# Shaping an antibody Fv against a VbhA family antitoxin

The starting design is an antibody Fv modelled against a VbhA family antitoxin from Microbacterium invictum, where it straddles a loop and the flanking helices.

Target: MALVNWSGRRGVVVTITEQRAKQVEAAIHSAEIEGLTVTSATRADADSYVAGTIDSAELLDRVRSRYGLT

Starting design: VH: QVQLKESGPGLVAPSQSLSITCTVSGFSLTKVAVNWVRQPPEKGLEWLGMIAIRDIKLYNSALKSRLSITKDNSKSQVFLKMNSLQTDDTARYYCAMMSRLTGFGYWGQGTLVTVSA VL: NIMMTQSPSSLAVSAGEKVTMSCKSSQSLSTFYSDKKYLAWYQQKPGQSPKLLIYWASKRFSGVPDRFTGSGSGTDFTLTINSVQTEDLAVYYCHQNYDLNTFGGGTKLEIK

Computed backbone of the complex, before any changes:
């Protein structure tokens, strides 16, 4: 777990995992507002991104391929 | 005010293809997804698939090989095509819509399709 | 595929009684990073299209009377009608949209 953000005398630690979780939650919410149903395969890719085993470029490649967005 | 209306053939012979049109009014198809759901007589609901913005398409995995969903944004129409019909494809076919929540808040009245020789 | 199991398949009650019906999923309907529970409930009266009652397991859709309450988490969900009215005669379906979309088999509610 790596530090993403540190500020002040007593810093707030936001891990890469926590930052990525917020990003994924926001992206899924945006898709749901537009009526897209997310699949368990896409959720598994998002879990890998949150866990740090893939980066954002790889996540986007997998999602675009799955939904035919290339 | 959002409204959905299905239009279909009524009676279809086995082994032929089904084509159903969903006409959407009160909202632009460039901003929403449309889903297809069917219900055999006196049975439960089965989701068939959807088409979303940017032509994103998802299908029920058990039926995927027989289904095609397309749309014409300028006509506000979504099309369901199902190949190789059999008698157990007899059902009322609905289009339905989620907008800003994860439940189907808008439904058409459905159109009955009977598959019979 | 996520399987959805509803029970009982049917029940009959008198107007004014409390009704509880169950919906169980074959896997959890939430992610570890969100409070959302991807479970909805629908009412289908005879001859009508389904109508959304509850989304996100517990949120009432617009115009739904507050006698309808949804609860549950994980794999176990409940729809409760606190004081059944005669117009509540319907089949009730649960629905998951965590992975594609699956409906339960329905619970038929009859009013004596």
């Amino acid at each position: 777990m790596a530090l993403v953000n540190w500020s002040g005398r007593r810093g707030v630690v936001v891990t890469i995992t926590e930052q990525r979780a917020k990003q994924v939650e926001a992206a899924i919410h945006s898709a749901e507002i537009e009526g897209l149903t997310v699949t368990s395969a896409t959720r598994a890719d998002a879990d890998s991104y949150v866990a740090g085993t893939i980066d954002s470029a790889e996540l986007l490649d997998r999602v675009r391929s799955r939904y035919g967005l290339t | 005010q959002v409204q959905l209306k299905e239009s279909g053939p009524g009676l279809v012979a086995p082994s032929q293809s089904l084509s159903i049109t969903c006409t959407v009014s009160g909202f632009s198809l460039t901003k929403v997804a449309v889903n297809w759901v069917r219900q055999p007589p006196e049975k439960g609901l089965e989701w068939l698939g959807m088409i979303a913005i940017r032509d994103i398409k998802l299908y029920n995995s058990a039926l995927k090989s027989r289904l095609s969903i397309t749309k014409d944004n300028s006509k506000s129409q979504v099309f369901l095509k199902m190949n190789s019909l059999q008698t157990d494809d007899t059902a009322r076919y609905y289009c339905a819509m989620m907008s800003r929540l994860t439940g189907f808040g808008y439904w058409g009245q459905g159109t009955l399709v009977t598959v019979s020789a | 595929n996520i399987m959805m199991t509803q029970s009982p398949s049917s029940l009959a009650v008198s107007a004014g009684e409390k009704v509880t019906m169950s919906c169980k999923s074959s896997q959890s309907l939430s992610t570890f990073y969100s409070d959302k529970k991807y479970l909805a409930w629908y009412q289908q009266k005879p001859g009508q299209s389904p109508k959304l009652l509850i989304y996100w397991a517990s949120k009432r859709f617009s115009g739904v009377p507050d006698r309808f309450t949804g609860s549950g988490s994980g794999t176990d969900f409940t729809l409760t009608i606190n004081s059944v009215q005669t117009e509540d005669l319907a089949v009730y379906y649960c629905h998951q949209n965590y992975d594609l979309n699956t409906f339960g088999g329905g619970t038929k509610l009859e009013i004596k």

Binder residues carry the prefix H: (heavy chain) or L: (light chain), and unprefixed residues belong to the target. Numbering runs sequentially along each chain and follows no antibody scheme. Nothing here is measured in a laboratory: all structures, and the effects of all swaps, are computed predictions.

The heavy chain covers the loop, with H:A33 against G35, H:M50 and H:I56 against L36, and H:L58 against T37 and Y67. On the helices, L:K36 forms a salt bridge with E32, L:Y38 hydrogen-bonds to the same glutamate, and L:F32 rests on D47 and V50. In CDR-L3, L:Y98 meets R43 and L:D99 hydrogen-bonds to S40.

## 1. L:Y33W, L:S34N and L:Y38S

In summary, this CDR-L1 variant is a predicted setback. Beforehand, L:Y33 lies against V24 and E25, L:S34 against E25, and L:Y38 against E32 and R43. The variant cannot be placed reliably, so its contacts are unknown. Serine is probably too short to keep the tyrosine's hydrogen bond to E32, although any of the swaps could be responsible.

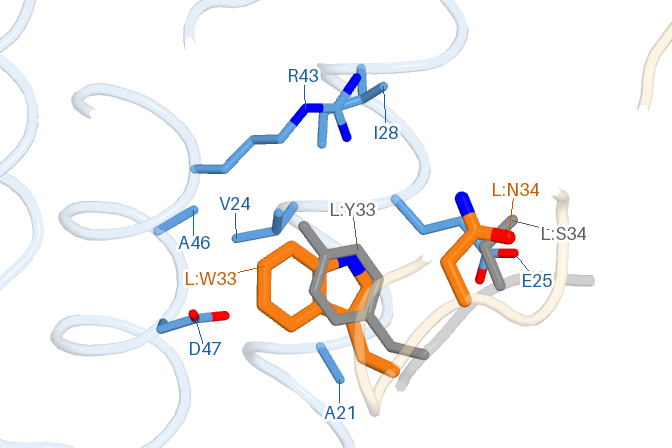
L:Y33W and L:S34N near V24, E25 and I28, with old side chains in gray, new ones in orange and target residues in blue. Only one of the repeated predictions is pictured each time, with dashes for its possible hydrogen bonds; the text goes by what most predictions agree on, which may be fewer bonds.

## 2. H:K31Y and L:D99Y

With these swaps, the predicted association seems to deteriorate. H:K31 only grazes E34, whereas L:D99 hydrogen-bonds to both the backbone and side chain of S40. No dependable pose emerges, but replacing that compact acceptor with a bulky ring is a plausible cost.

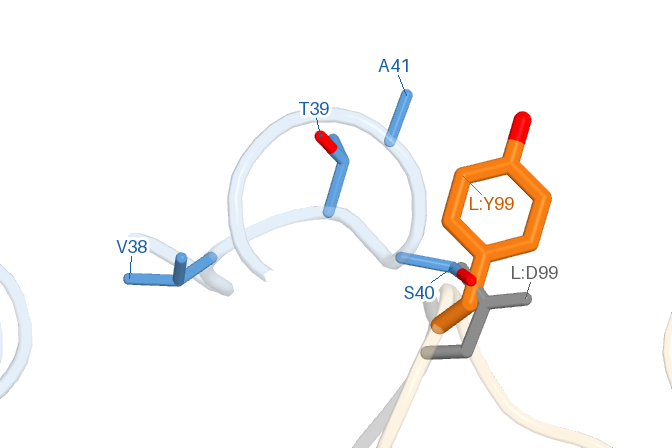
L:D99Y beside T39 and S40.

## 3. H:M50Y, L:Y98W and L:D99Q

Against the starting design, this variant is a computed regression. The original residues contact L36, R43 and S40 respectively, and every replacement is larger. Crowding is possible, but the modelled complex is too uncertain to show it.

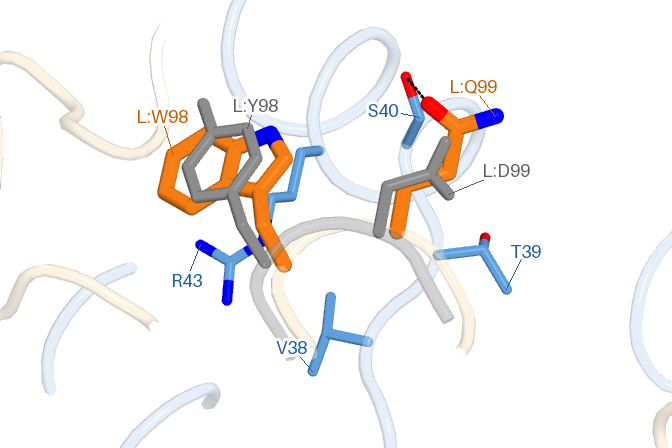
L:Y98W and L:D99Q beside S40 and R43.

## 4. L:S34A, L:Y38I and L:N97I

These swaps amount to a predicted setback. L:S34 originally touches E25, and L:N97 only skims T37, V38 and R43. Isoleucine cannot supply the hydrogen bond that L:Y38 gives E32. As in variant 1, this suggests a role for the tyrosine, without a reliable pose or a single swap to confirm it.

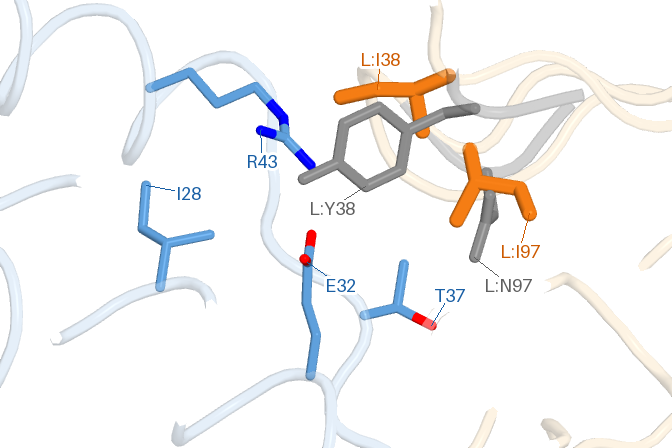
L:Y38I and L:N97I near E32, T37 and R43.

## 5. H:A52S and L:F32K

With this pair, the modelled association seems to improve. L:K32 forms a salt bridge with D47, where phenylalanine only leaned on D47 and V50, and a positive charge probably suits the carboxylate better. H:S52, like the alanine, makes only marginal contact with L36.

Elsewhere, H:R54 gains a salt bridge with E34 and H:L101 replaces H:T102 against E32, while H:L58 leaves T37 and L:K36 loses a hydrogen bond to H29. Both swaps are carried forward.

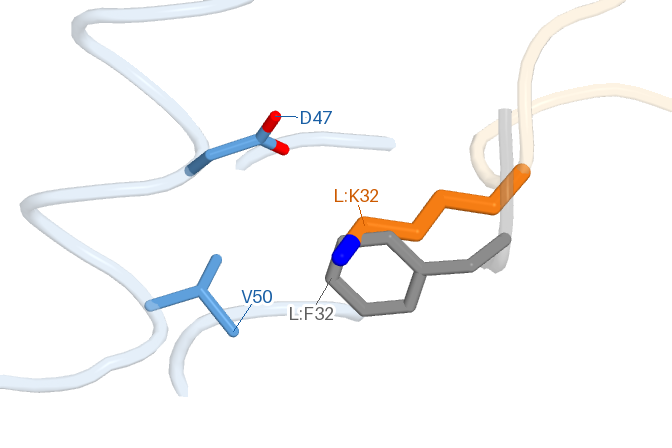
L:F32K beside D47 and V50.

## 6. L:T31L, L:Y98F and L:L100P

Relative to variant 5, the prediction is a large regression. L:T31 lightly touches R43 beforehand, L:L100 brushes T37 and T39, and L:Y98 holds R43 through packing and a backbone hydrogen bond. The variant has no trustworthy pose. Proline restricts the backbone and lacks an amide hydrogen, so it may distort CDR-L3.

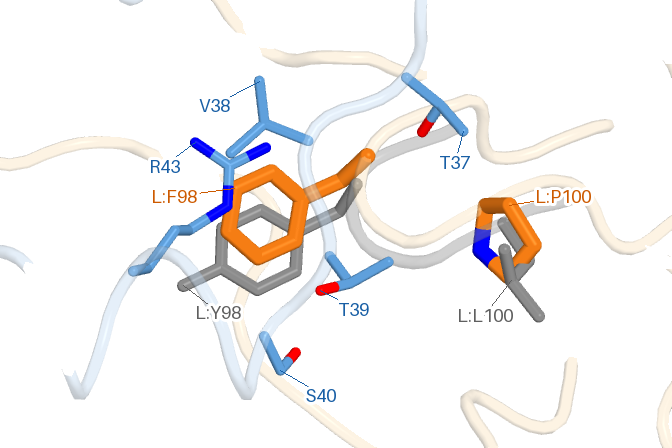
L:Y98F and L:L100P near T37, T39 and R43, with the variant laid onto the earlier design's pose.

## 7. H:R54S, H:L58Q and H:R100G

Taken together, these swaps are a predicted improvement. Where leucine lay against Y67, H:Q58 rests on L36 and hydrogen-bonds to the T37 backbone. H:S54 exchanges the arginine's salt bridge with E34 for backbone and side-chain hydrogen bonds, and H:S52 now bonds to E34 too. H:G100 gives up the arginine's backbone bonds to E32 and I33.

The new polar network in CDR-H2 appears to outweigh these losses, though no swap can be credited alone. All three enter the best design so far.

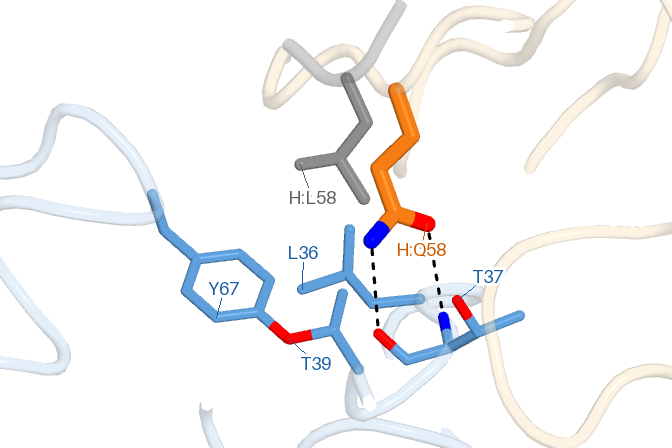
H:L58Q among L36, T37 and Y67.

## 8. H:Q58L and H:L101M

With these swaps, the predicted association seems to deteriorate sharply. H:Q58 previously bonds to the T37 backbone, and H:L101 sits against E32 and I33. The new contacts cannot be assigned with confidence, but a leucine side chain cannot make the glutamine's hydrogen bond, which may explain part of the decline.

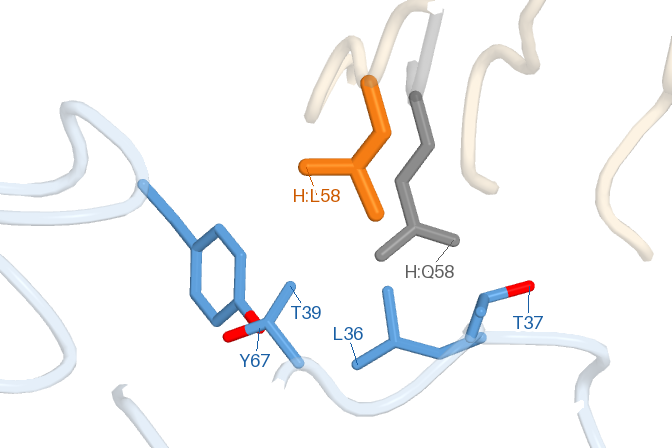
H:Q58L among L36, T37 and Y67.

## 9. H:M50Y and L:Y98E

Compared with variant 7, this is a large computed regression. L:E98 keeps the tyrosine's contacts with R43 and adds a salt bridge. H:Y50 stays on L36, leaves G35 and bonds to the T37 backbone, while H:Q58 loses its hold on both L36 and T37.

The tyrosine may displace the glutamine from the loop. Whatever the cause, an added salt bridge does not guarantee a better prediction.

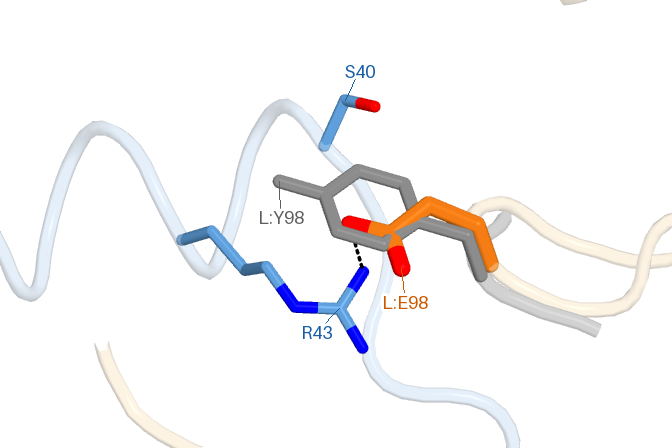
L:Y98E beside S40 and R43.

## 10. L:Y98Q and L:L100Q

The predicted result for the two glutamines is a setback. L:Q98 only skims R43, losing the tyrosine's packing and backbone hydrogen bond, whereas L:Q100 retains the leucine's backbone bond to T37. The looser hold on R43 is a likely cause, even though L:T31 gains contact with that arginine.

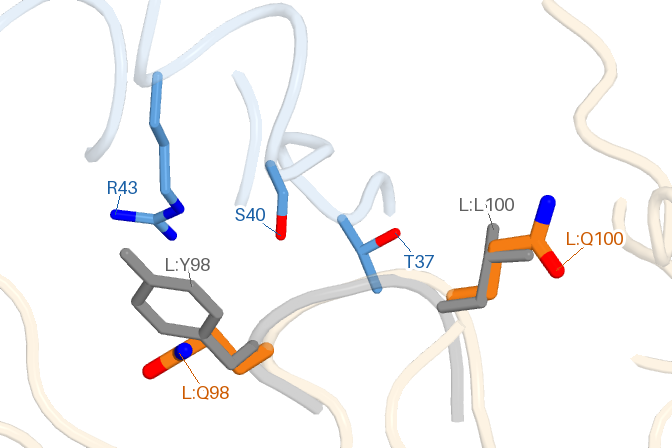
L:Y98Q and L:L100Q near T37, S40 and R43.

## 11. H:M98T, H:G105Q and L:Y98I

With these swaps, the computed association seems to improve. L:I98 preserves both the packing and the backbone bond to R43, so neither requires a ring. The two heavy-chain positions make no consistent target contact before or after.

Nearby, H:L101 leaves I33 and spreads over G35, L36 and T37, while H:A33 loses G35. An indirect reshaping of CDR-H3 may therefore contribute. All three swaps are carried forward.

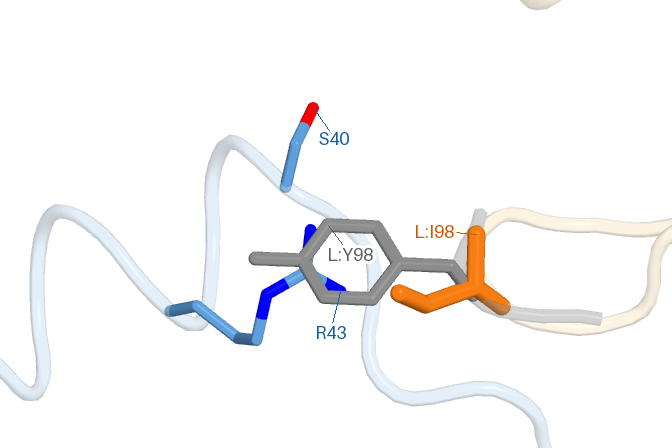
L:Y98I beside S40 and R43.

## 12. H:S54R, H:Q58L and L:T31N

Against variant 11, the prediction is a large regression. H:R54 keeps the backbone bond to E34 but loses the one made by the serine hydroxyl. H:L58 lies on L36 and Y67 without the glutamine's bonds to the backbone and side chain of T37, and H:I53 loses its bond to the E34 backbone. L:N31 meets R43 as threonine did, so the thinner CDR-H2 network is the likelier explanation.

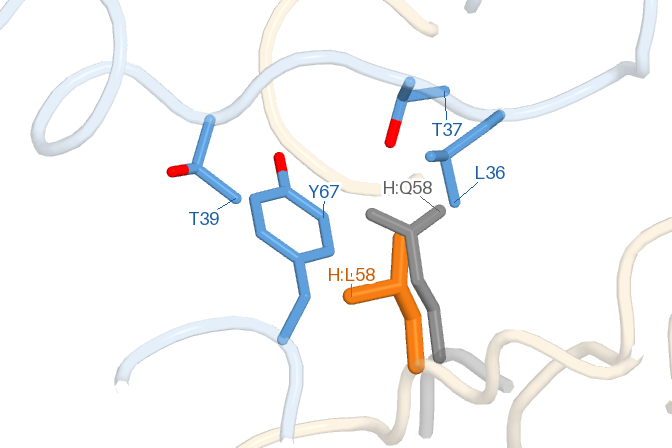
H:Q58L near L36, T37 and Y67.

## 13. L:I98N and L:L100Y

Overall, this pair is a predicted setback. L:Y100 keeps the backbone bond to T37 and adds contact with T39, but L:N98 scarcely reaches R43, which isoleucine held. The resemblance to variant 10 suggests that a polar amide is a poor partner for the arginine's long aliphatic stem.

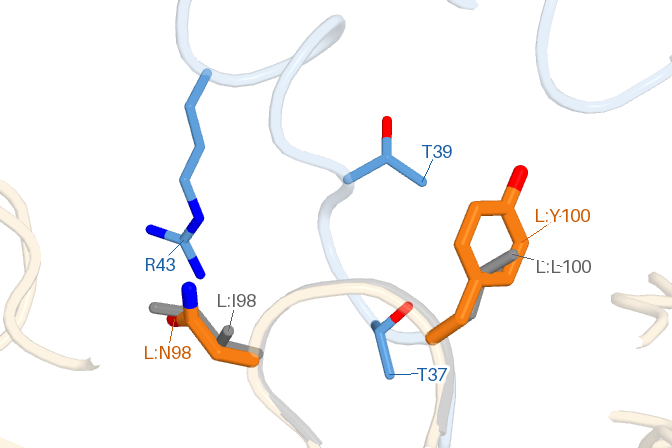
L:I98N and L:L100Y near T37, T39 and R43.

## 14. H:L101I and L:L100H

With these swaps, the modelled association seems to hold. H:I101 retains E32 and T37 but loses G35 and L36, so the leucine's broader contact may be dispensable. L:H100 keeps the bond to T37, which depends on its backbone. Neither swap is carried forward.

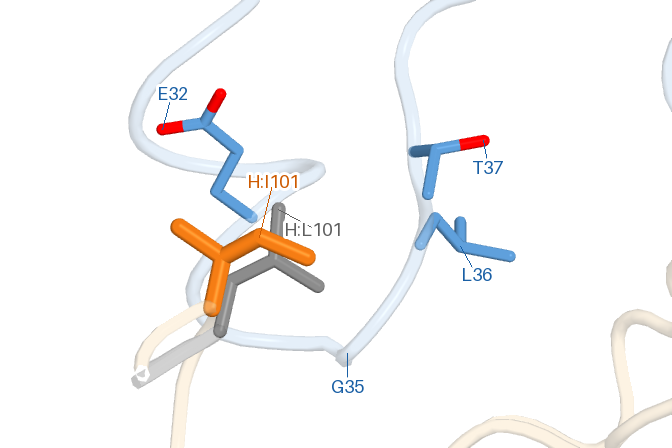
H:L101I beside E32, G35, L36 and T37.

## 15. H:I53R and H:I56Y

This variant is a predicted regression from the best design so far. H:R53 adds contact with I33 and stays bonded to the E34 backbone, but loses a further hydrogen bond to that glutamate. H:Y56 touches only L36, whereas isoleucine also reaches Y67 and L69. The branched side chain probably fits this hydrophobic patch better.

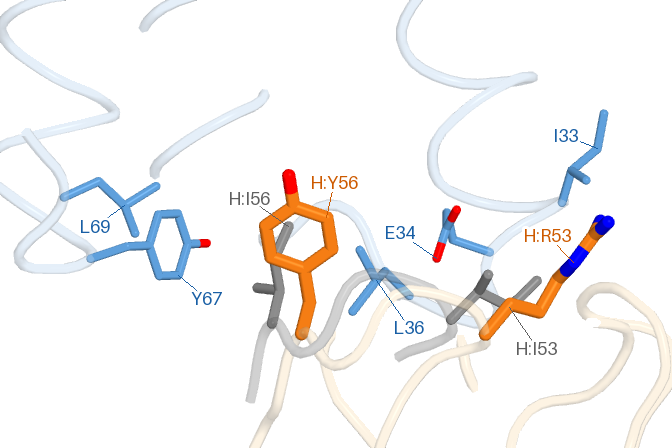
H:I53R and H:I56Y near E34, L36, Y67 and L69.

## What the target asks of a binder

The best design overall is variant 11, which has a confidently modelled interface and is predicted to be far better than the start. It carries H:A52S, H:R54S, H:L58Q, H:M98T, H:R100G, H:G105Q, L:F32K and L:Y98I.

Final design: VH: QVQLKESGPGLVAPSQSLSITCTVSGFSLTKVAVNWVRQPPEKGLEWLGMISISDIKQYNSALKSRLSITKDNSKSQVFLKMNSLQTDDTARYYCAMTSGLTGFQYWGQGTLVTVSA VL: NIMMTQSPSSLAVSAGEKVTMSCKSSQSLSTKYSDKKYLAWYQQKPGQSPKLLIYWASKRFSGVPDRFTGSGSGTDFTLTINSVQTEDLAVYYCHQNIDLNTFGGGTKLEIK

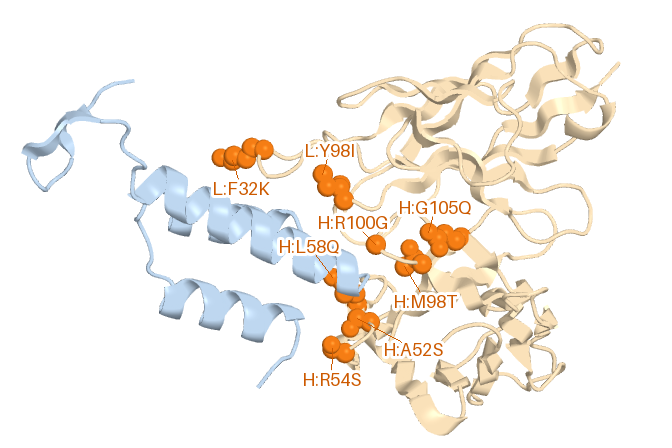
The final complex, with the target in pale blue, the binder in pale orange and side chains that differ from the start as orange spheres.

Because every variant combines swaps, preferences at single positions remain inferences. In the heavy chain, the predictions favor small hydroxyl side chains at H:S52 and H:S54 around E34, and an amide at H:Q58 that reaches T37. Nonaromatic hydrophobic residues complete the site: H:M50 and H:L101 cover G35 and L36, and H:I56 spans L36, Y67 and L69.

In the light chain, they favor positive charges at L:K32 and L:K36, facing D47 and E32, with L:Y33 and L:Y38 adding packing and hydrogen bonds to the same acids. A compact acceptor at L:D99 suits S40, and a hydrophobic side chain at L:I98 suits R43. L:L100 contributes through its backbone bond to T37.

The predictions disfavor variants that return H:Q58 to leucine, put tyrosine in place of H:M50 or H:I56, or replace L:Y38 or L:D99. They likewise argue against an amide or acid in place of L:I98, and against proline in place of L:L100.